Interviewer: The target is a bacterial corrinoid adenosyltransferase: MIKGLIQVYTGGGKGKTTAALGLALRAVGRNMKVLIVQFMKKWDYGELHSVKLIPNITLETFGTKEFVYKGKAKKIDYEEAKNAFSFGIEGMQSGDYDIVIFDELNMALYYELLDLKEVVEKLKRKPDNVEVVITGRRAPEEIIEIADLVTEMKEIKHPYQKGIEARRGIEY

The starting nanobody, numbered sequentially along its chain, is: QLQLVESGGGLVQAGGSLRLSCTASGSTDYMGWFRQGPGKEREFVAVISWDGGITYYVDSVKGRFTISRDNAKNTLYLQMNSLKSEDTAVYYCAALDELGYFVEYWGKGTRVTVSS

The predicted pose of the binder on its target:
Amino acid sequence: MIKGLIQVYTGGGKGKTTAALGLALRAVGRNMKVLIVQFMKKWDYGELHSVKLIPNITLETFGTKEFVYKGKAKKIDYEEAKNAFSFGIEGMQSGDYDIVIFDELNMALYYELLDLKEVVEKLKRKPDNVEVVITGRRAPEEIIEIADLVTEMKEIKHPYQKGIEARRGIEY
Amino acid sequence: QLQLVESGGGLVQAGGSLRLSCTASGSTDYMGWFRQGPGKEREFVAVISWDGGITYYVDSVKGRFTISRDNAKNTLYLQMNSLKSEDTAVYYCAALDELGYFVEYWGKGTRVTVSS
Repeated sequence: MIKGLIQVYTGGGKGKTTAALGLALRAVGRNMKVLIVQFMKKWDYGELHSVKLIPNITLETFGTKEFVYKGKAKKIDYEEAKNAFSFGIEGMQSGDYDIVIFDELNMALYYELLDLKEVVEKLKRKPDNVEVVITGRRAPEEIIEIADLVTEMKEIKHPYQKGIEARRGIEY
Repeated sequence: QLQLVESGGGLVQAGGSLRLSCTASGSTDYMGWFRQGPGKEREFVAVISWDGGITYYVDSVKGRFTISRDNAKNTLYLQMNSLKSEDTAVYYCAALDELGYFVEYWGKGTRVTVSS
């Protein structure tokens, strides 16, 4: 029996979602099943297309196409975040997945789209044999406290000063 | 805490061009332009990622407006070409979060009036 842990990928540098996707890729190579739940996604990212090629990865995205003014989130924004989290927790408890990835959950918590205490309580009920991965730039202290591994992605250098546009398949 | 200061607004004839600038007091993630026409709610115009690589425009300005930024100067630009009377609005610079989902800071706005 493999004991599942809680991992957190946080910080301002690039690589948080990509690291979680890399973990998923490794895991399905060992016949593991992975659920990926994405919060607050508007754009057509490459992973939305690649997971269709991989039968043991289930990916669901949530969020609205409208921009949210700070302190002015609409009812639908809260509902989308709640639906995303409930979907991930149901998957975590289902016995169907070895790994559940809550992509950008940290930011949904930072913007108060979810009740932090409730989220922490539900994550603590993780089955022993399920790995949970949580990503987002601004991990709350309470999320860090329940984690077994926390990795901070720190930006040191970036090509944006050279006028290089985001490249399809690399940045999105 | 982060301050955004717009400039470049003014009166311009229909079919003309105008360039807006916005200087930020510090580093930013996604930045964008929003506008509020007379009697209307503030609406999205254009957004650009912090590395300049992702841009997105509301359909009504596609092909006419170009968003760009110069991170060395902490400055966001909006080049507005082929201006129409419906482009008349107060234009607001915005700093958004890392995902381009939340607007975290607003500028005070600069007025653009397009006359026939």

Designer: The structures and outcomes we discuss are computed predictions, plausible but unconfirmed by measurement.

Interviewer: Binder L96 rests against target F67. What is the expected binding outcome of L96I relative to the starting design?

Designer: Likely comparable. Isoleucine also meets F67, suggesting that either hydrophobic shape fits, and binder D97 gains a hydrogen bond to target Y111. The starting sequence remains the working design.

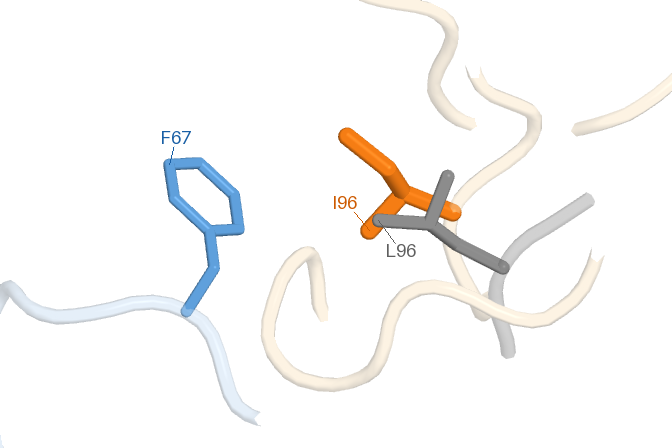
L96I beside target F67, with the old side chain gray, the new one orange and target residues blue. Each close-up shows one of several predicted models, with close polar atoms joined by dashes; the text goes by what most predictions agree on, which may be fewer bonds.

Interviewer: Binder Y101 lies against target M40, K42 and V68, hydrogen-bonds to T64 and D77, and pairs backbones with V68. True or false: Y101M changes predicted binding very little.

Designer: False; predicted binding deteriorates sharply, so Y101 stays. The mutant cannot be placed reliably on the target. Methionine presumably cannot replace the tyrosine's combination of ring packing and hydroxyl bonding.

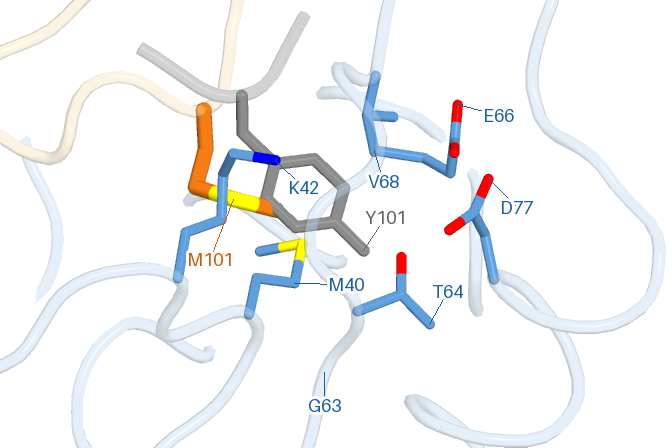
Y101M with target M40, K42, T64, V68 and D77.

Interviewer: Binder F102 touches target M40, V68, Y111 and L113. How would modelled binding shift with F102M?

Designer: It would probably hardly shift, and F102 stays. Methionine keeps V68 and Y111 and trades the others for target Y69 and K70, perhaps an even exchange. Binder D97 gains a hydrogen bond to target Y111, while binder Y101 loses one to target T64.

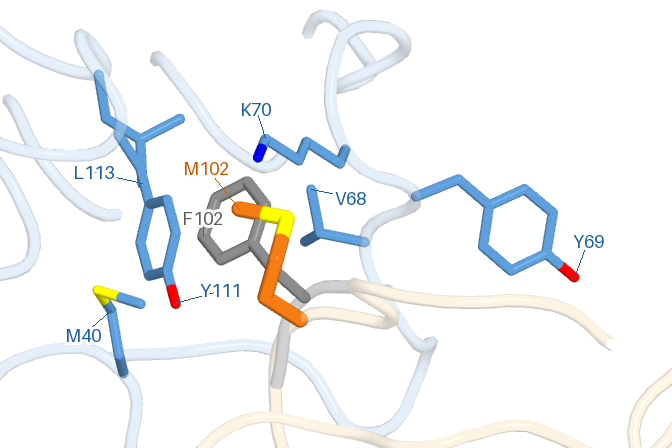
F102M with target M40, V68, Y69, K70, Y111 and L113.

Interviewer: Binder G52 has no consistent partner. Is G52Y predicted to bind less well than the working design?

Designer: No, comparable binding is expected. Tyrosine reaches target A166 and E171, binder D51 forms a salt bridge with target K14, and binder N71 hydrogen-bonds to the backbone of target Y160. These additions bring no evident benefit, so glycine remains.

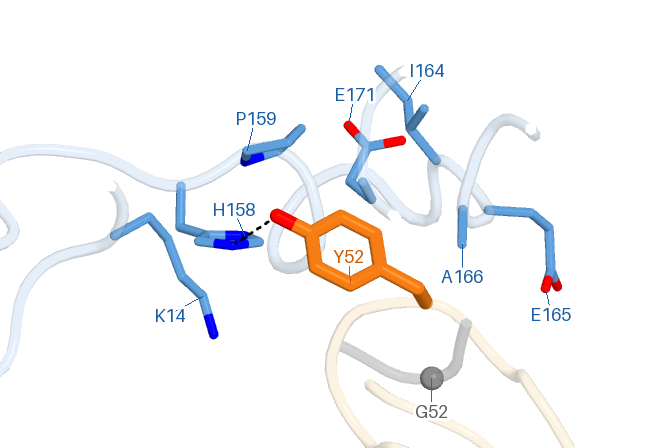
G52Y with target K14, A166 and E171.

Interviewer: Back to binder F102, against target M40, V68, Y111 and L113. If we introduce F102L, should we expect improvement?

Designer: No, expect a decline, and the change is dropped. There is no dependable bound structure, so contacts cannot explain why leucine fares worse than methionine.

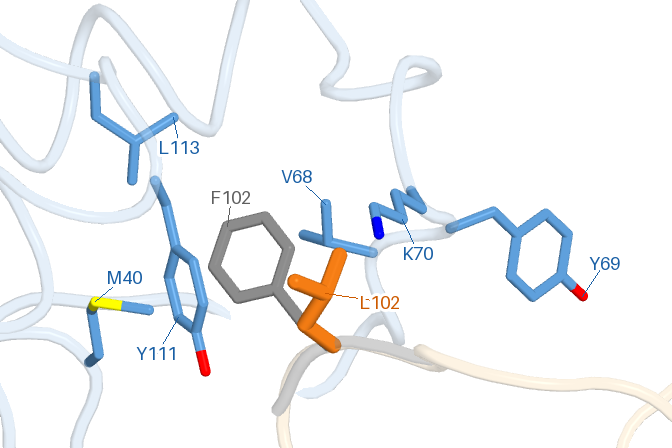
F102L with target M40, V68, Y111 and L113.

Interviewer: Binder W50 leans on target H158 and Y160. Does W50K enhance predicted binding?

Designer: Yes, it enhances predicted binding. Lysine forms a salt bridge with target E155, and binder D51 now touches target E171. A flexible, positive side chain may suit this partly acidic area better than a bulky ring. W50K enters the working design.

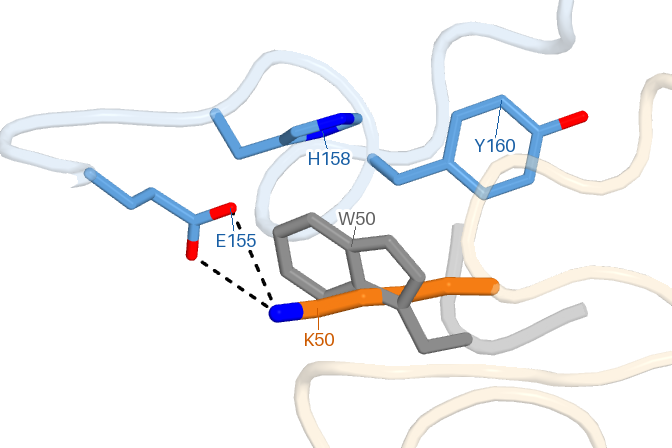
W50K with target E155, H158 and Y160.

Interviewer: Binder D29 has a salt bridge with target R137. What is the expected outcome of D29E?

Designer: Binding is predicted to be impaired relative to the working design. Glutamate finds no lasting partner, and the new contacts of binder K50 and D51 disappear too. The charge is unchanged, so the extra length probably spoils the geometry. D29 stays.

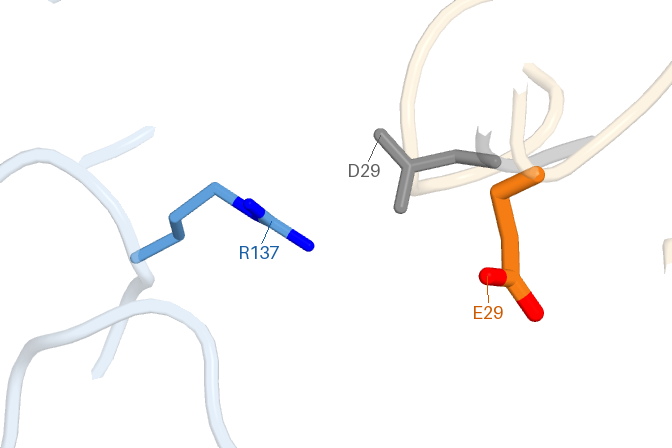
D29E with target R137.

Interviewer: Binder F102 still touches target M40, V68, Y111 and L113. True or false: with K50 in place, F102L changes predicted binding very little.

Designer: False; modelled binding deteriorates again, and F102 is retained. Leucine meets target V68, Y69 and Y111, with the same hydrogen bond gain and loss as methionine. Since methionine also gives up M40 and L113, that loss alone cannot explain the decline.

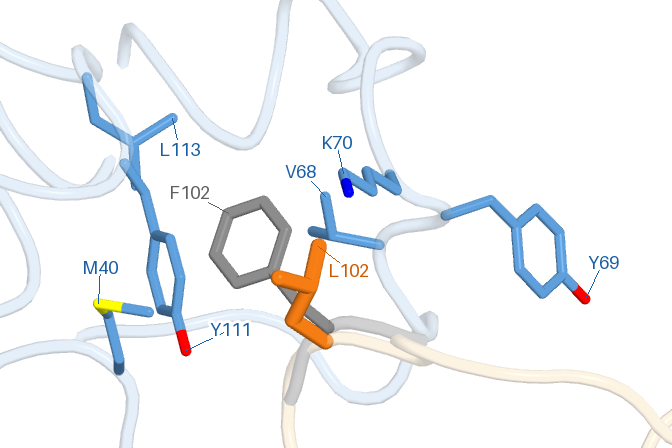
F102L with target M40, V68, Y69, Y111 and L113.

Interviewer: Binder Y101 sits against target M40, K42 and V68 and bonds to T64 and D77. How would computed binding shift with Y101N?

Designer: It would likely weaken. Asparagine keeps M40, K42 and the backbone pairing with V68, and bonds to the M40 backbone, but misses T64 and D77. Elsewhere, binder L99 leaves target M107 and binder S27 bonds to target Y160. Polarity without tyrosine's ring and reach seems insufficient, so Y101 stays.

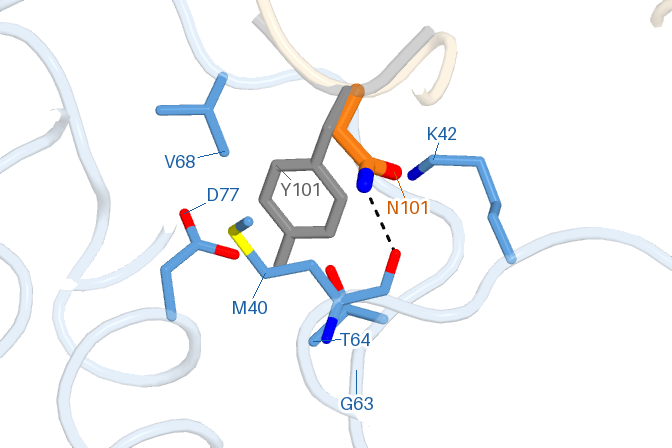
Y101N with target M40, K42, T64, V68 and D77.

Interviewer: Binder Y30 lies on target W43 and hydrogen-bonds to W43 and Y45. Is Y30L expected to bind less well?

Designer: Yes, weaker binding is predicted. Leucine only grazes W43 and makes neither hydrogen bond. A new salt bridge between binder D51 and target K14 apparently cannot compensate. This aromatic patch may prefer a broad ring, and Y30 remains.

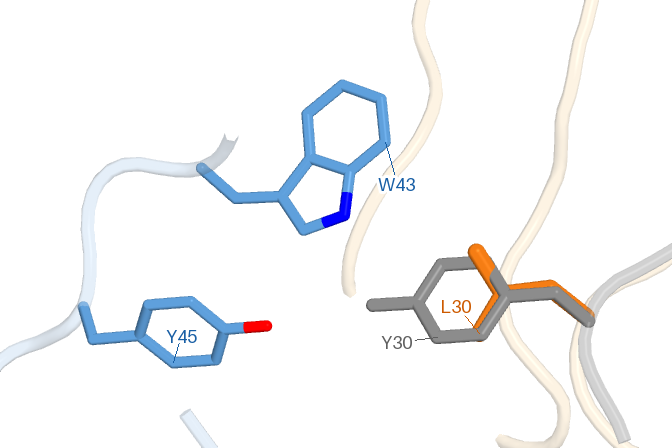
Y30L with target W43 and Y45.

Interviewer: Binder G52 brushes target A166, binder L96 touches target F67, and binder E104 hydrogen-bonds to target Y111. Should we expect improvement from G52A+L96I+E104K?

Designer: No, expect a decline; none is carried forward. A52 touches target E165 and I96 keeps F67, but K104 has no stable partner, and binder K50 loses its bridge to target E155. L96I is neutral alone, which casts suspicion on the other two without separating them.

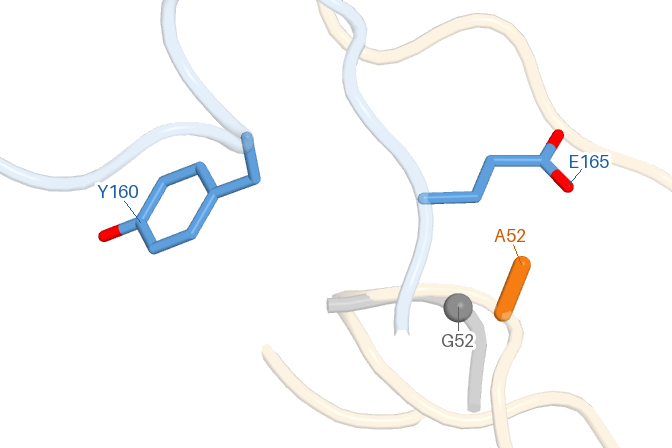
G52A with target Y160 and E165.

Interviewer: Binder Y30 engages target W43 and Y45, binder V47 touches target W43 and F67, and binder F102 covers the patch around target V68 and Y111. Does Y30P+V47I+F102N enhance modelled binding?

Designer: No, it greatly reduces predicted binding, and the working design stands. No trustworthy bound arrangement emerges. Removing two aromatic side chains at once is a plausible cause, but no single change can be blamed.

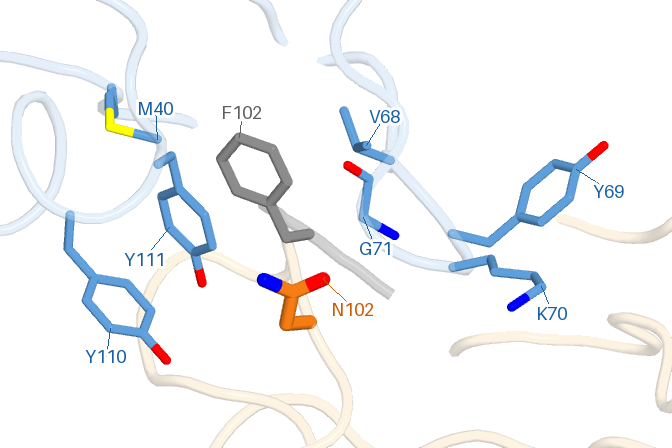
F102N with target M40, V68, Y69, K70 and Y111.

Interviewer: What is the expected outcome of F102V, replacing the binder ring that touches target M40, V68, Y111 and L113?

Designer: Binding is predicted to improve, and F102V joins the working design. Valine contacts target V68, K70 and Y111, and binder E104 settles against Y111. Binder Y101 gains target G63 but loses hydrogen bonds to T64 and D77. The contacts do not clearly explain why valine beats methionine and leucine; perhaps its branching near the backbone favors an extended shape that pairs with the target loop.

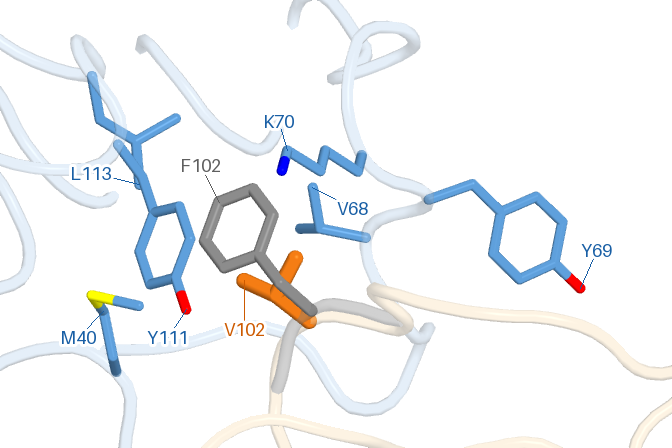
F102V with target M40, V68, K70, Y111 and L113.

Interviewer: Binder Y30 now touches target W43 and bonds to Y45. Binder I54 meets target W43, Y45 and Y172, and binder L96 meets target F67. True or false: Y30W+I54F+L96I changes predicted binding very little.

Designer: False; computed binding improves, and all three are kept. W30 and F54 each lie against target W43 and Y45, while I96 holds F67. Binder D51 gains a hydrogen bond to target Y45, and binder V103 reaches F67. Binder E98 loses a salt bridge to target K16, and binder L99 a backbone bond to W43. Broader aromatic packing may be the reason, though the credit belongs to the combination.

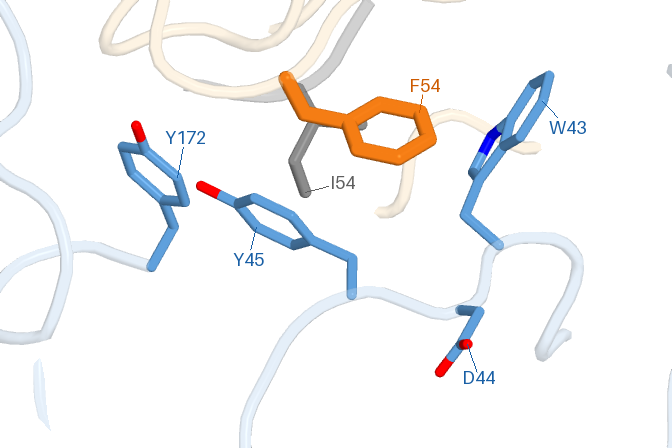
I54F with target W43, Y45 and Y172.

Interviewer: Binder T28 has no regular contact, binder K50 now rests on target Y160 near the likewise positive R137, and binder F54 covers target W43 and Y45. How would modelled binding shift with T28S+K50L+F54G?

Designer: It would likely weaken, so the mutant is set aside. S28 stays unengaged and L50 keeps Y160, but G54 loses both partners, and binder W30 and D51 let go of target Y45. Dismantling the aromatic cluster probably outweighs any relief of charge repulsion, although these changes are not isolated.

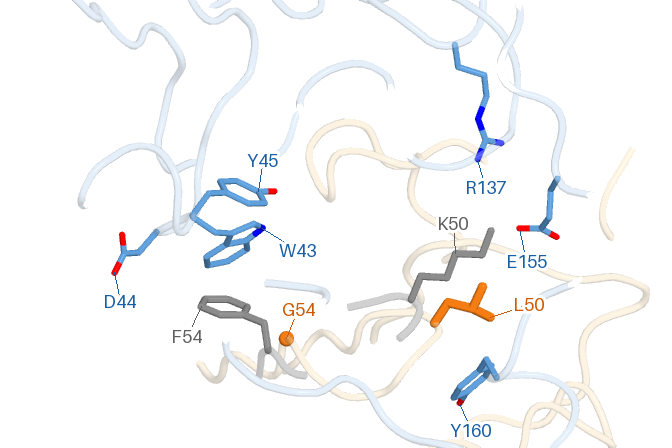
K50L and F54G with target W43, Y45, R137, E155 and Y160.

Interviewer: Which design is best overall?

Designer: The one carrying Y30W+W50K+I54F+L96I+F102V, which has a confidently modelled interface and is predicted to bind far better than the start: QLQLVESGGGLVQAGGSLRLSCTASGSTDWMGWFRQGPGKEREFVAVISKDGGFTYYVDSVKGRFTISRDNAKNTLYLQMNSLKSEDTAVYYCAAIDELGYVVEYWGKGTRVTVSS

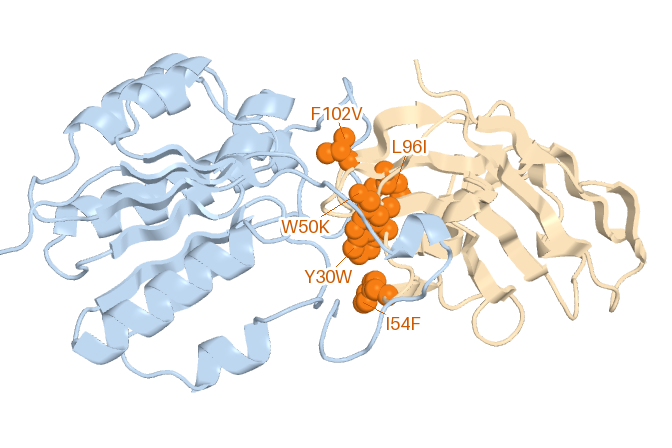
The final complex, with the target pale blue, the binder pale orange and side chains that differ from the start as orange spheres.

Interviewer: What does this target want from a binder?

Designer: The predictions favor covering two aromatic areas. Target W43 and Y45 suit large rings at binder positions 30 and 54. Target F67 and Y69 are enclosed by the binder's hydrophobic F34, F44, I96, V103 and W106, while binder Y101 and V103 pair backbones with that same target loop.

They also favor tyrosine at binder position 101, valine at 102, and the short aspartate at 29 facing target R137. Lysine is preferred over tryptophan at binder position 50, although its bridge to target E155 is absent from the final complex. Binder position 96 accepts leucine or isoleucine.

They disfavor methionine or asparagine at 101, leucine at 30 or 102, and glutamate at 29. Combined changes suggest, less firmly, avoiding glycine at 54 and keeping binder E104 for its hydrogen bond to target Y111.